Client: My target is a phage ABA sandwich domain-containing protein from Bacillus: MRSNAVINELIQDRLFNGYKKKITPDECFELLGDIVADELAFDNDGKVVNLKNFAGEMSLALQVVEKLQKDYGLNFYLSREHDFIGLEDWCASFDEYEAWAEKPEKATCLAALKALKIR

The starting design is an antibody Fv: VH: QVQLVESGGGVVQPGRSLRLSCAASGFRSFLYDMHWVRQAPGKGLEWVAIIDGLFDDKYYADSVKGRFTISRDNSKNTLHLQMNSLRAEDTAIYYCARDRHTVIDGSLGGLMYVWGQGTTVTVSS VL: QSVLTQPPSVSEAPRQRVTISCSGSSSNIGSSDVNWYQQFPGKAPKLLIYYNNKRPSGVSDRFSGSKSGTSASLAISGLQSEDEAYYYCAAWDSSLTVIVFGGGTKLTVL

Backbone model:
Amino acid sequence: MRSNAVINELIQDRLFNGYKKKITPDECFELLGDIVADELAFDNDGKVVNLKNFAGEMSLALQVVEKLQKDYGLNFYLSREHDFIGLEDWCASFDEYEAWAEKPEKATCLAALKALKIR
Amino acid sequence: QVQLVESGGGVVQPGRSLRLSCAASGFRSFLYDMHWVRQAPGKGLEWVAIIDGLFDDKYYADSVKGRFTISRDNSKNTLHLQMNSLRAEDTAIYYCARDRHTVIDGSLGGLMYVWGQGTTVTVSS
Amino acid sequence: QSVLTQPPSVSEAPRQRVTISCSGSSSNIGSSDVNWYQQFPGKAPKLLIYYNNKRPSGVSDRFSGSKSGTSASLAISGLQSEDEAYYYCAAWDSSLTVIVFGGGTKLTVL
């Protein structure tokens, strides 16, 4: 099964300008006050962020929509439909940048990544 | 409306090169994973190469790695396969195909639902 | 040899049922969806079954797919002469990082 984790990391990196980094137990304690992880997500200012499950939760995928509309003025469309061959899935698009998936939140995030490709 | 048309096949001697083209219409091909798949005479389908629709990352079958290069020209909405150092075993009909999904969502990858008619490459002396 | 194993041929009388097997491994069928393609002689392949068991609109419900463990199966009921074709299974292989096909099965309707 393809993990949403790769999609979520790409969304964080490409849209919210963050990155993931392996950390030592000492670094984890310094950053969080406890030793609870061996890898953390960071924004471009180097602040720890929770890596959000954008592709797994529709409410979080909608934050991706808002960010793309704010930063690039893209119009978002989401529908459940059959394509021209007769395959049924969720179709998400940002302007002309479309993607298809079994879940609407995943389709939304994949379409977002396509829209960011030319950026 | 959505259509793929391959061209550039022909008869060539071993060691020579050919460049295949796949003209896409009805969609913007750079937004989709695009494949080359070949079929030798009397044989089954063999996947050859992919260029992905997110990052233009390229992947090849071991049988062609180092000799073939997949690429696309987005201004002309065409997919290409540059075939160097051709061998007799490269003789096949070459199809281009559009994937519905992306290699990043690999459990759903390889859903080639739009195919061209193919172009024939014959490598013989 | 193909990564996915299919019988080279199957045959059955009209209006009967036939199955075509596709055997793989944990790195392909065991972890990825299986798609099936139909190919008539001289024609390009056509998508027949996707996501293991789903049919595009326009594909007869006489065709059905299933998957169990590292194997997949295509069943064709009510065989008709126009079902004579080659049938290929395909799946993503996470270990090889490529798409793998079965060797293809020629269906003959007796």

How does it sit?

Consultant: Every structure and binding outcome here is predicted rather than measured. HC and LC mark the antibody's heavy and light chains, each numbered sequentially.

The target loop from D83 to D89 lies against HC R100, HC Y113 and LC Y50, Y51 and P56. HC R28, L31 and Y32 follow target E96 to E98. HC L54 and I104 rest on the target's helices, where HC D56 pairs with target K117.

Client: What happens with HC D56→N, HC R100→D and LC P56→G? Besides that K117 pairing, HC R100 forms salt bridges with target D83 and D89 and contacts L87 and W100. LC P56 rests on target L87.

Consultant: Predicted binding is greatly reduced, and no reliable placement emerges. An aspartate facing target D83 and D89 probably repels them, though the round cannot separate the changes.

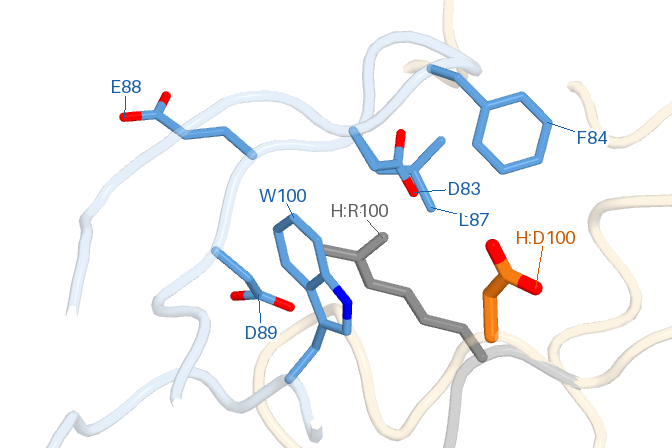
HC R100→D overlaid on the earlier pose near target D83, D89 and W100, with the old side chain gray, the new one orange and target residues blue. Only one of the repeated predictions is pictured each time, with dashes for its possible hydrogen bonds; the text counts only contacts that most of the models share.

Client: And HC F30→R, HC D105→S and LC L96→G? HC F30 lies against target K117 and I118, with a backbone hydrogen bond to K117. HC D105 grazes target R2, and LC L96 has no lasting contact.

Consultant: Computed binding goes down sharply, leaving the arrangement uncertain. Arginine might repel target K117, but any of the changes could be responsible.

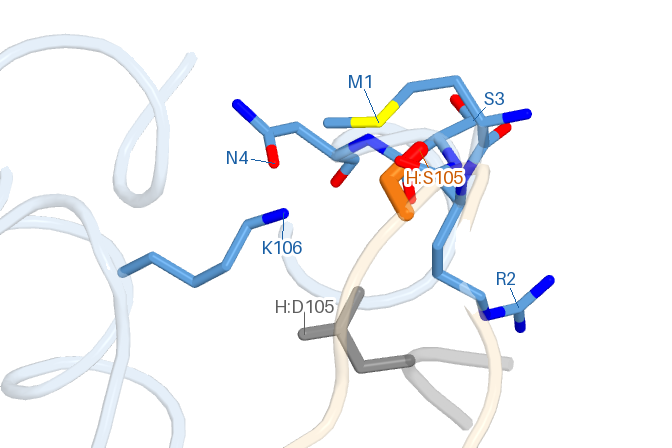
HC D105→S overlaid on the earlier pose near target R2 and K106.

Client: How about HC R28→Y with LC Y51→I? The arginine forms a salt bridge with target E96, while the tyrosine hydrogen-bonds to target D89 and touches E102.

Consultant: That is a large predicted loss, with no dependable structure to inspect. Lost polar contacts or poorly fitting replacements could explain it.

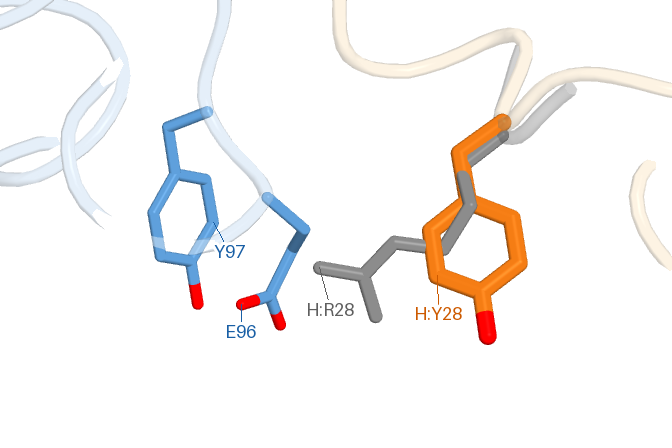
HC R28→Y overlaid on the earlier pose near target E96 and Y97.

Client: HC S107 just brushes target R2. What does HC S107→E do?

Consultant: Predicted binding is essentially unchanged, so the starting design remains the current lead. The glutamate only skims target M1, apparently too peripheral to matter.

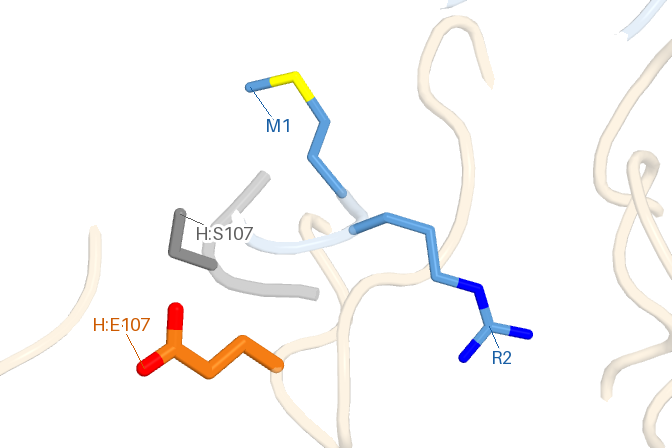
HC S107→E beside target M1 and R2.

Client: What about HC H101→F with LC Y51→F? The histidine hydrogen-bonds to target W100's backbone, and the tyrosine to target D89.

Consultant: Predicted binding is weaker, and the placement becomes unclear. Phenylalanine keeps a ring at each position but cannot make either hydrogen bond, which may be the cost.

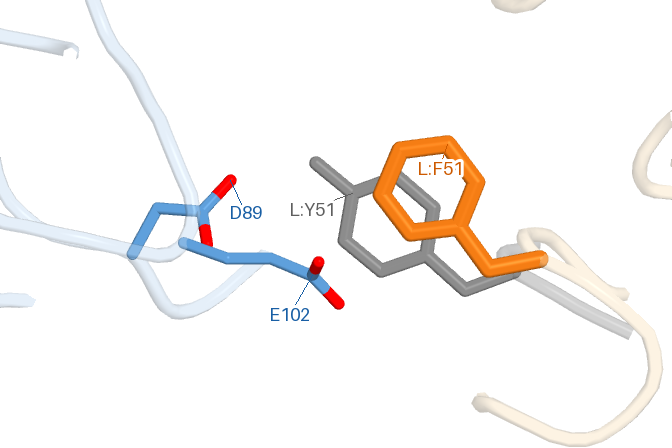
LC Y51→F overlaid on the earlier pose near target D89 and E102.

Client: HC L54 nestles against target L113 and K114. How does HC L54→E fare?

Consultant: It is predicted to impair binding. The glutamate finds a salt bridge with target R14, but that seemingly cannot replace leucine's nonpolar fit against the helix.

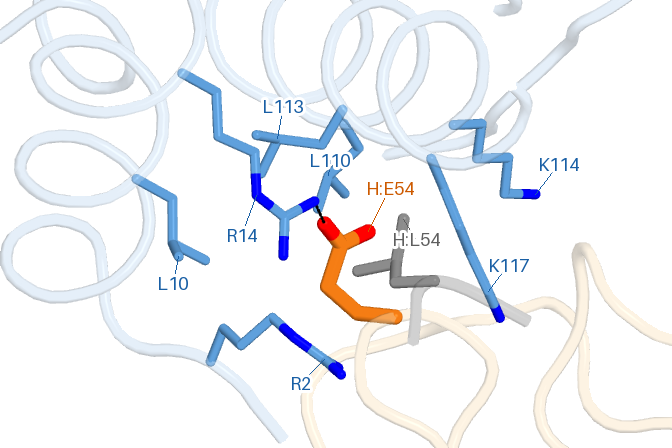
HC L54→E among target R14, L113 and K114.

Client: And LC Y51→N alone, replacing the ring against target D89 and E102?

Consultant: Computed binding goes down. Asparagine loses target D89 and scarcely reaches E102. HC R100 also leaves target W100, and LC Y50 loses its hydrogen bond to target E88's backbone. Tyrosine's reach probably helps seat this whole patch.

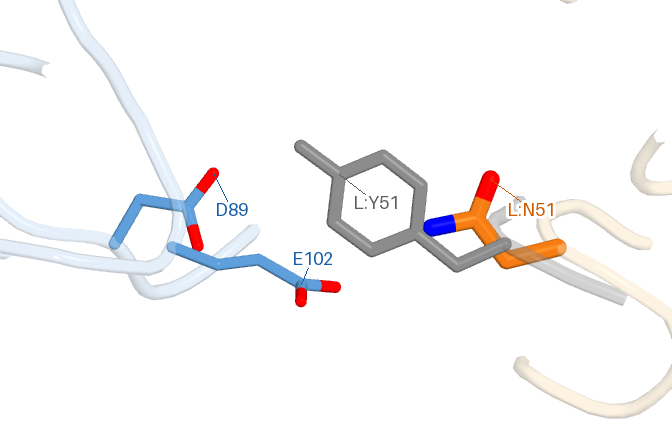
LC Y51→N beside target D89 and E102.

Client: What of HC D105→Y, where the aspartate makes only glancing contact with target R2?

Consultant: Predicted binding is much weaker, with no trustworthy pose. So faint a contact does not explain this; the aspartate might support the shape of CDR-H3.

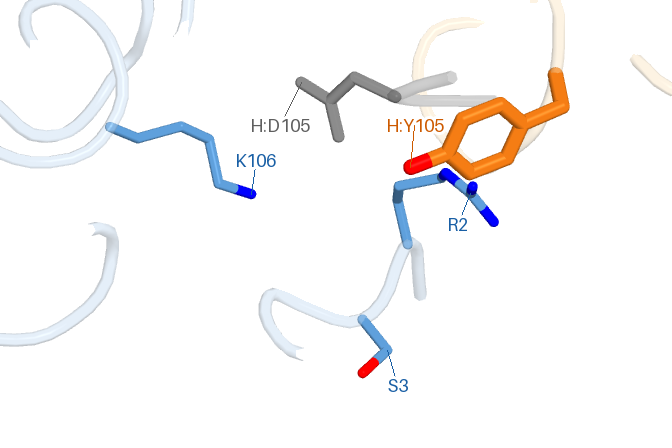
HC D105→Y overlaid on the earlier pose near target R2, S3 and K106.

Client: What if HC R28→G removes the side chain paired with target E96?

Consultant: Computed binding stays about level, and the change is not kept. Glycine hardly reaches E96, and contacts rearrange: HC L31 trades target Y97 for K117, while HC T102 meets target K114. That salt bridge therefore looks dispensable.

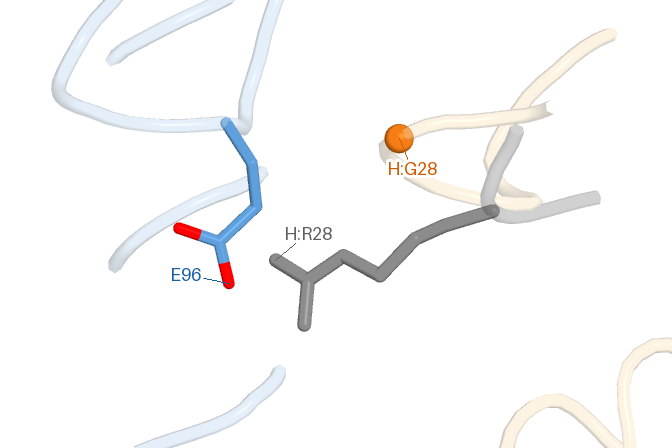
HC R28→G near target E96, with the old binder overlaid on the new pose.

Client: How about HC G53→A with HC I104→V? The glycine's backbone hydrogen-bonds to target K117, and the isoleucine touches target V6 and L110.

Consultant: Predicted binding is improved, and both changes enter the current lead. Alanine keeps the backbone bond, valine contacts target V6 and I7, and HC T102 settles against target L110 and K114. The smaller valine may let CDR-H3 fit the helices more closely, though alanine could contribute too.

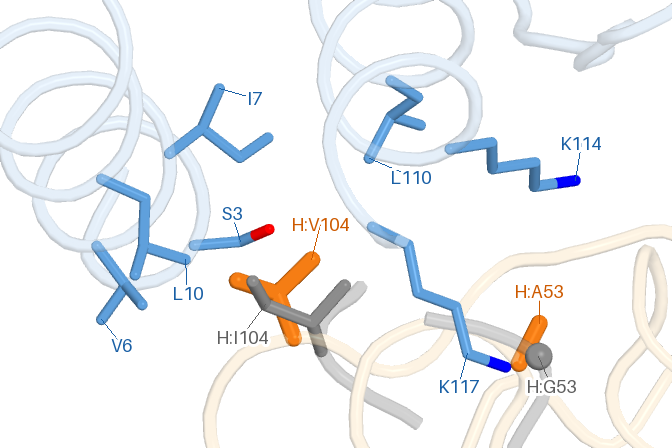
HC I104→V and HC G53→A with target V6, I7, L110 and K117.

Client: LC D33 sits near target E102, another negative charge. What does LC D33→S do?

Consultant: It brings a predicted loss. Serine makes no stable contact, HC T102 loses target L110 and its hydrogen bond to K114, and HC V104 leaves target V6. Those losses seem to outweigh both the relieved repulsion and new salt bridges from HC D52 and D57 to target R2.

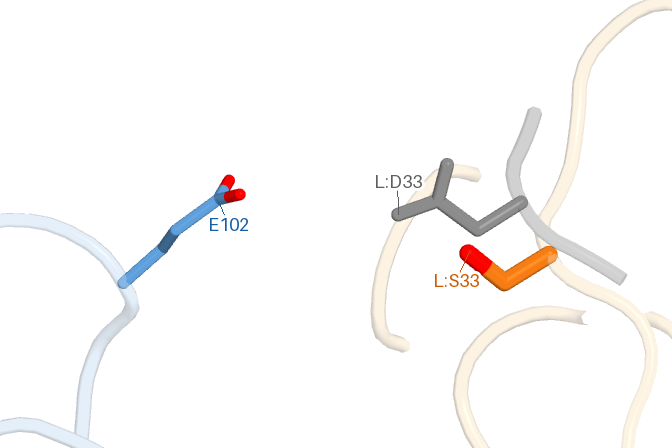
LC D33→S beside target E102.

Client: HC Y113 lies against target I85 and L87. And HC Y113→D?

Consultant: Computed binding goes up, making this the current lead. Aspartate still touches target I85, although it sits near the like-charged target D83. HC Y32 gains contact with target W100, and HC V114 with target I85. Perhaps the shorter side chain lets other residues close in enough to offset the repulsion.

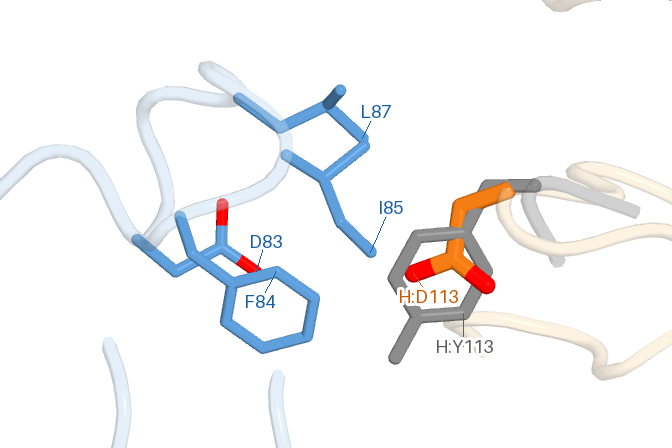
HC Y113→D among target D83, I85 and L87.

Client: What about LC Y50→L? This framework tyrosine leans on target L87 and hydrogen-bonds to E88's backbone.

Consultant: Predicted binding is sharply reduced. Leucine meets target I85 instead, the antibody shifts, and HC R100 loses target W100. The ring and hydroxyl likely hold the target loop in register.

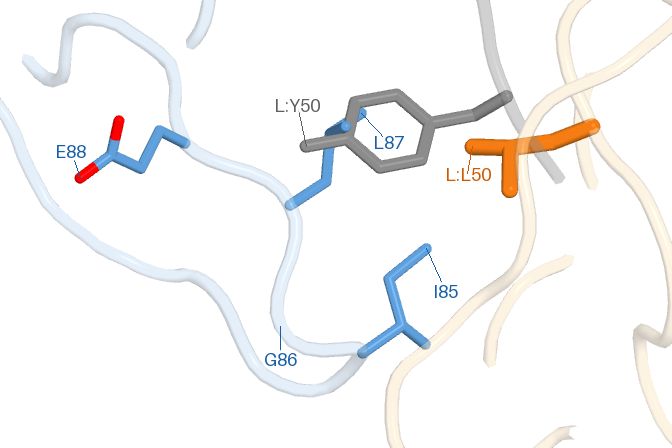
LC Y50→L near target I85, L87 and E88.

Client: Suppose HC R28→K comes with the reversions HC V104→I and HC D113→Y. Currently those positions contact target E96, the S3, V6 and I7 patch, and I85, respectively.

Consultant: The combination is predicted to impair binding. Lysine has no persistent contact, isoleucine moves to target M1 and R2, and tyrosine regains target L87. Hydrogen bonds from HC Y32 to target W100 and HC T102 to target K114 disappear. Restored bulk may be responsible, but this round isolates nothing.

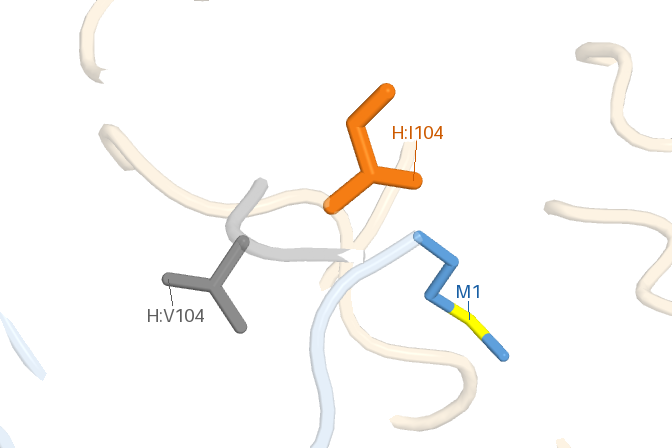
HC V104→I near target M1, with the old binder overlaid on the new pose.

Client: And HC L31→N, HC H101→Y and LC V98→S? The leucine touches target Y97 and makes a backbone hydrogen bond to K114. The others have no consistent contact in the current lead.

Consultant: Predicted binding is stronger, and all three are carried forward. Asparagine keeps leucine's contacts and adds hydrogen bonds to the backbone of target E96 and E98. Tyrosine lies against target W100 and A101 and hydrogen-bonds to D89, while LC Y51 loses its own bond there. LC S98 stays out of contact. The HC changes plausibly suit the target strand and its polar surroundings, but no change can be credited individually.

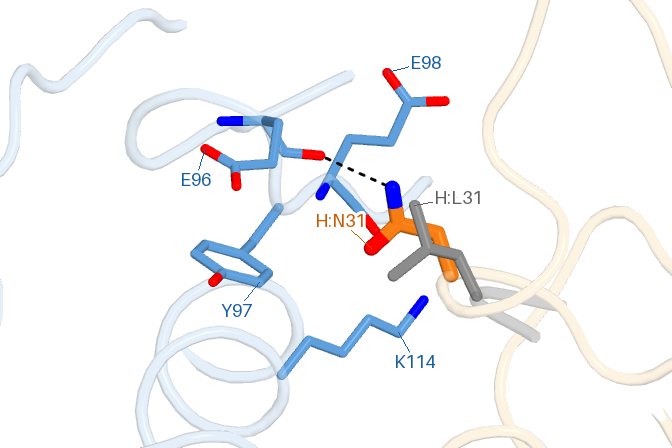
HC L31→N with target E96, Y97, E98 and K114.

Client: HC D113 touches target I85 and sits near target D83. What happens with HC D113→K?

Consultant: There is a large predicted loss. Lysine keeps I85 but gains no salt bridge to D83. HC Y101 no longer rests against target D89 and A101, nor LC Y51 against target E102. A long, positive side chain might disturb CDR-H3, which already carries HC R98 and R100.

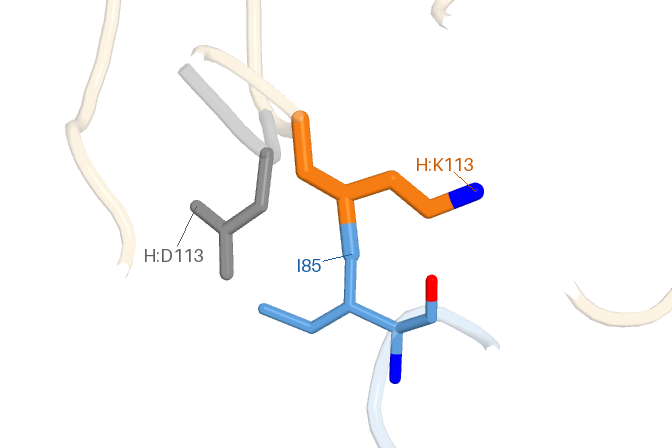
HC D113→K beside target I85.

Client: Which design comes out best overall?

Consultant: The one carrying HC L31→N, G53→A, H101→Y, I104→V and Y113→D, plus LC V98→S. Its predicted binding is far stronger than the starting design's, and its interface is confidently modelled: VH: QVQLVESGGGVVQPGRSLRLSCAASGFRSFNYDMHWVRQAPGKGLEWVAIIDALFDDKYYADSVKGRFTISRDNSKNTLHLQMNSLRAEDTAIYYCARDRYTVVDGSLGGLMDVWGQGTTVTVSS VL: QSVLTQPPSVSEAPRQRVTISCSGSSSNIGSSDVNWYQQFPGKAPKLLIYYNNKRPSGVSDRFSGSKSGTSASLAISGLQSEDEAYYYCAAWDSSLTSIVFGGGTKLTVL

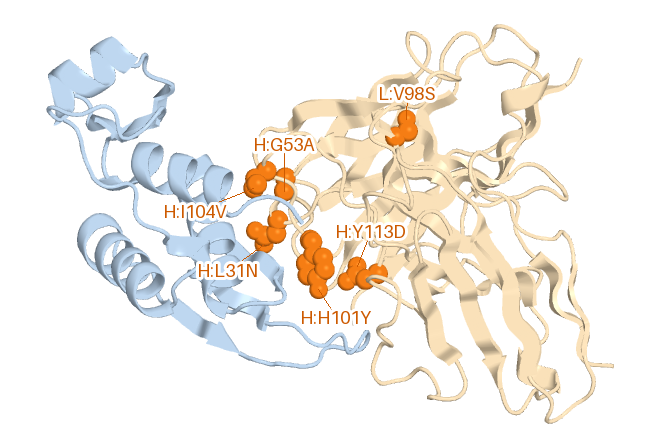
The whole complex, with the target pale blue, the binder pale orange and side chains that differ from the start as orange spheres.

Client: So what does this target want from a binder?

Consultant: At the target's acidic loop, the predictions favor arginines at HC 98 and 100 facing D83, with the latter also reaching D89. They favor tyrosines nearby: LC Y50 at target L87 and E88, LC Y51 at target E102, and HC Y101 at target D89 and W100. Along the strand, they favor hydrogen-bonding residues such as HC N31 and Y32.

On the helices, the preferred design has nonpolar HC L54 and V104, with HC T102 bonding to target K114 and HC D56 pairing with target K117. Support for HC N31, Y101 and V104 comes only from combined changes. At HC 113, short aspartate is favored over tyrosine or lysine.

The predictions argue against acid at HC 54 and probably HC 100, tyrosine at HC 105, and replacing LC Y50 or Y51 with smaller residues. They also discourage judging a charge pair in isolation: removing HC R28's salt bridge costs little, while removing apparent repulsion at LC D33 or HC D113 reduces predicted binding.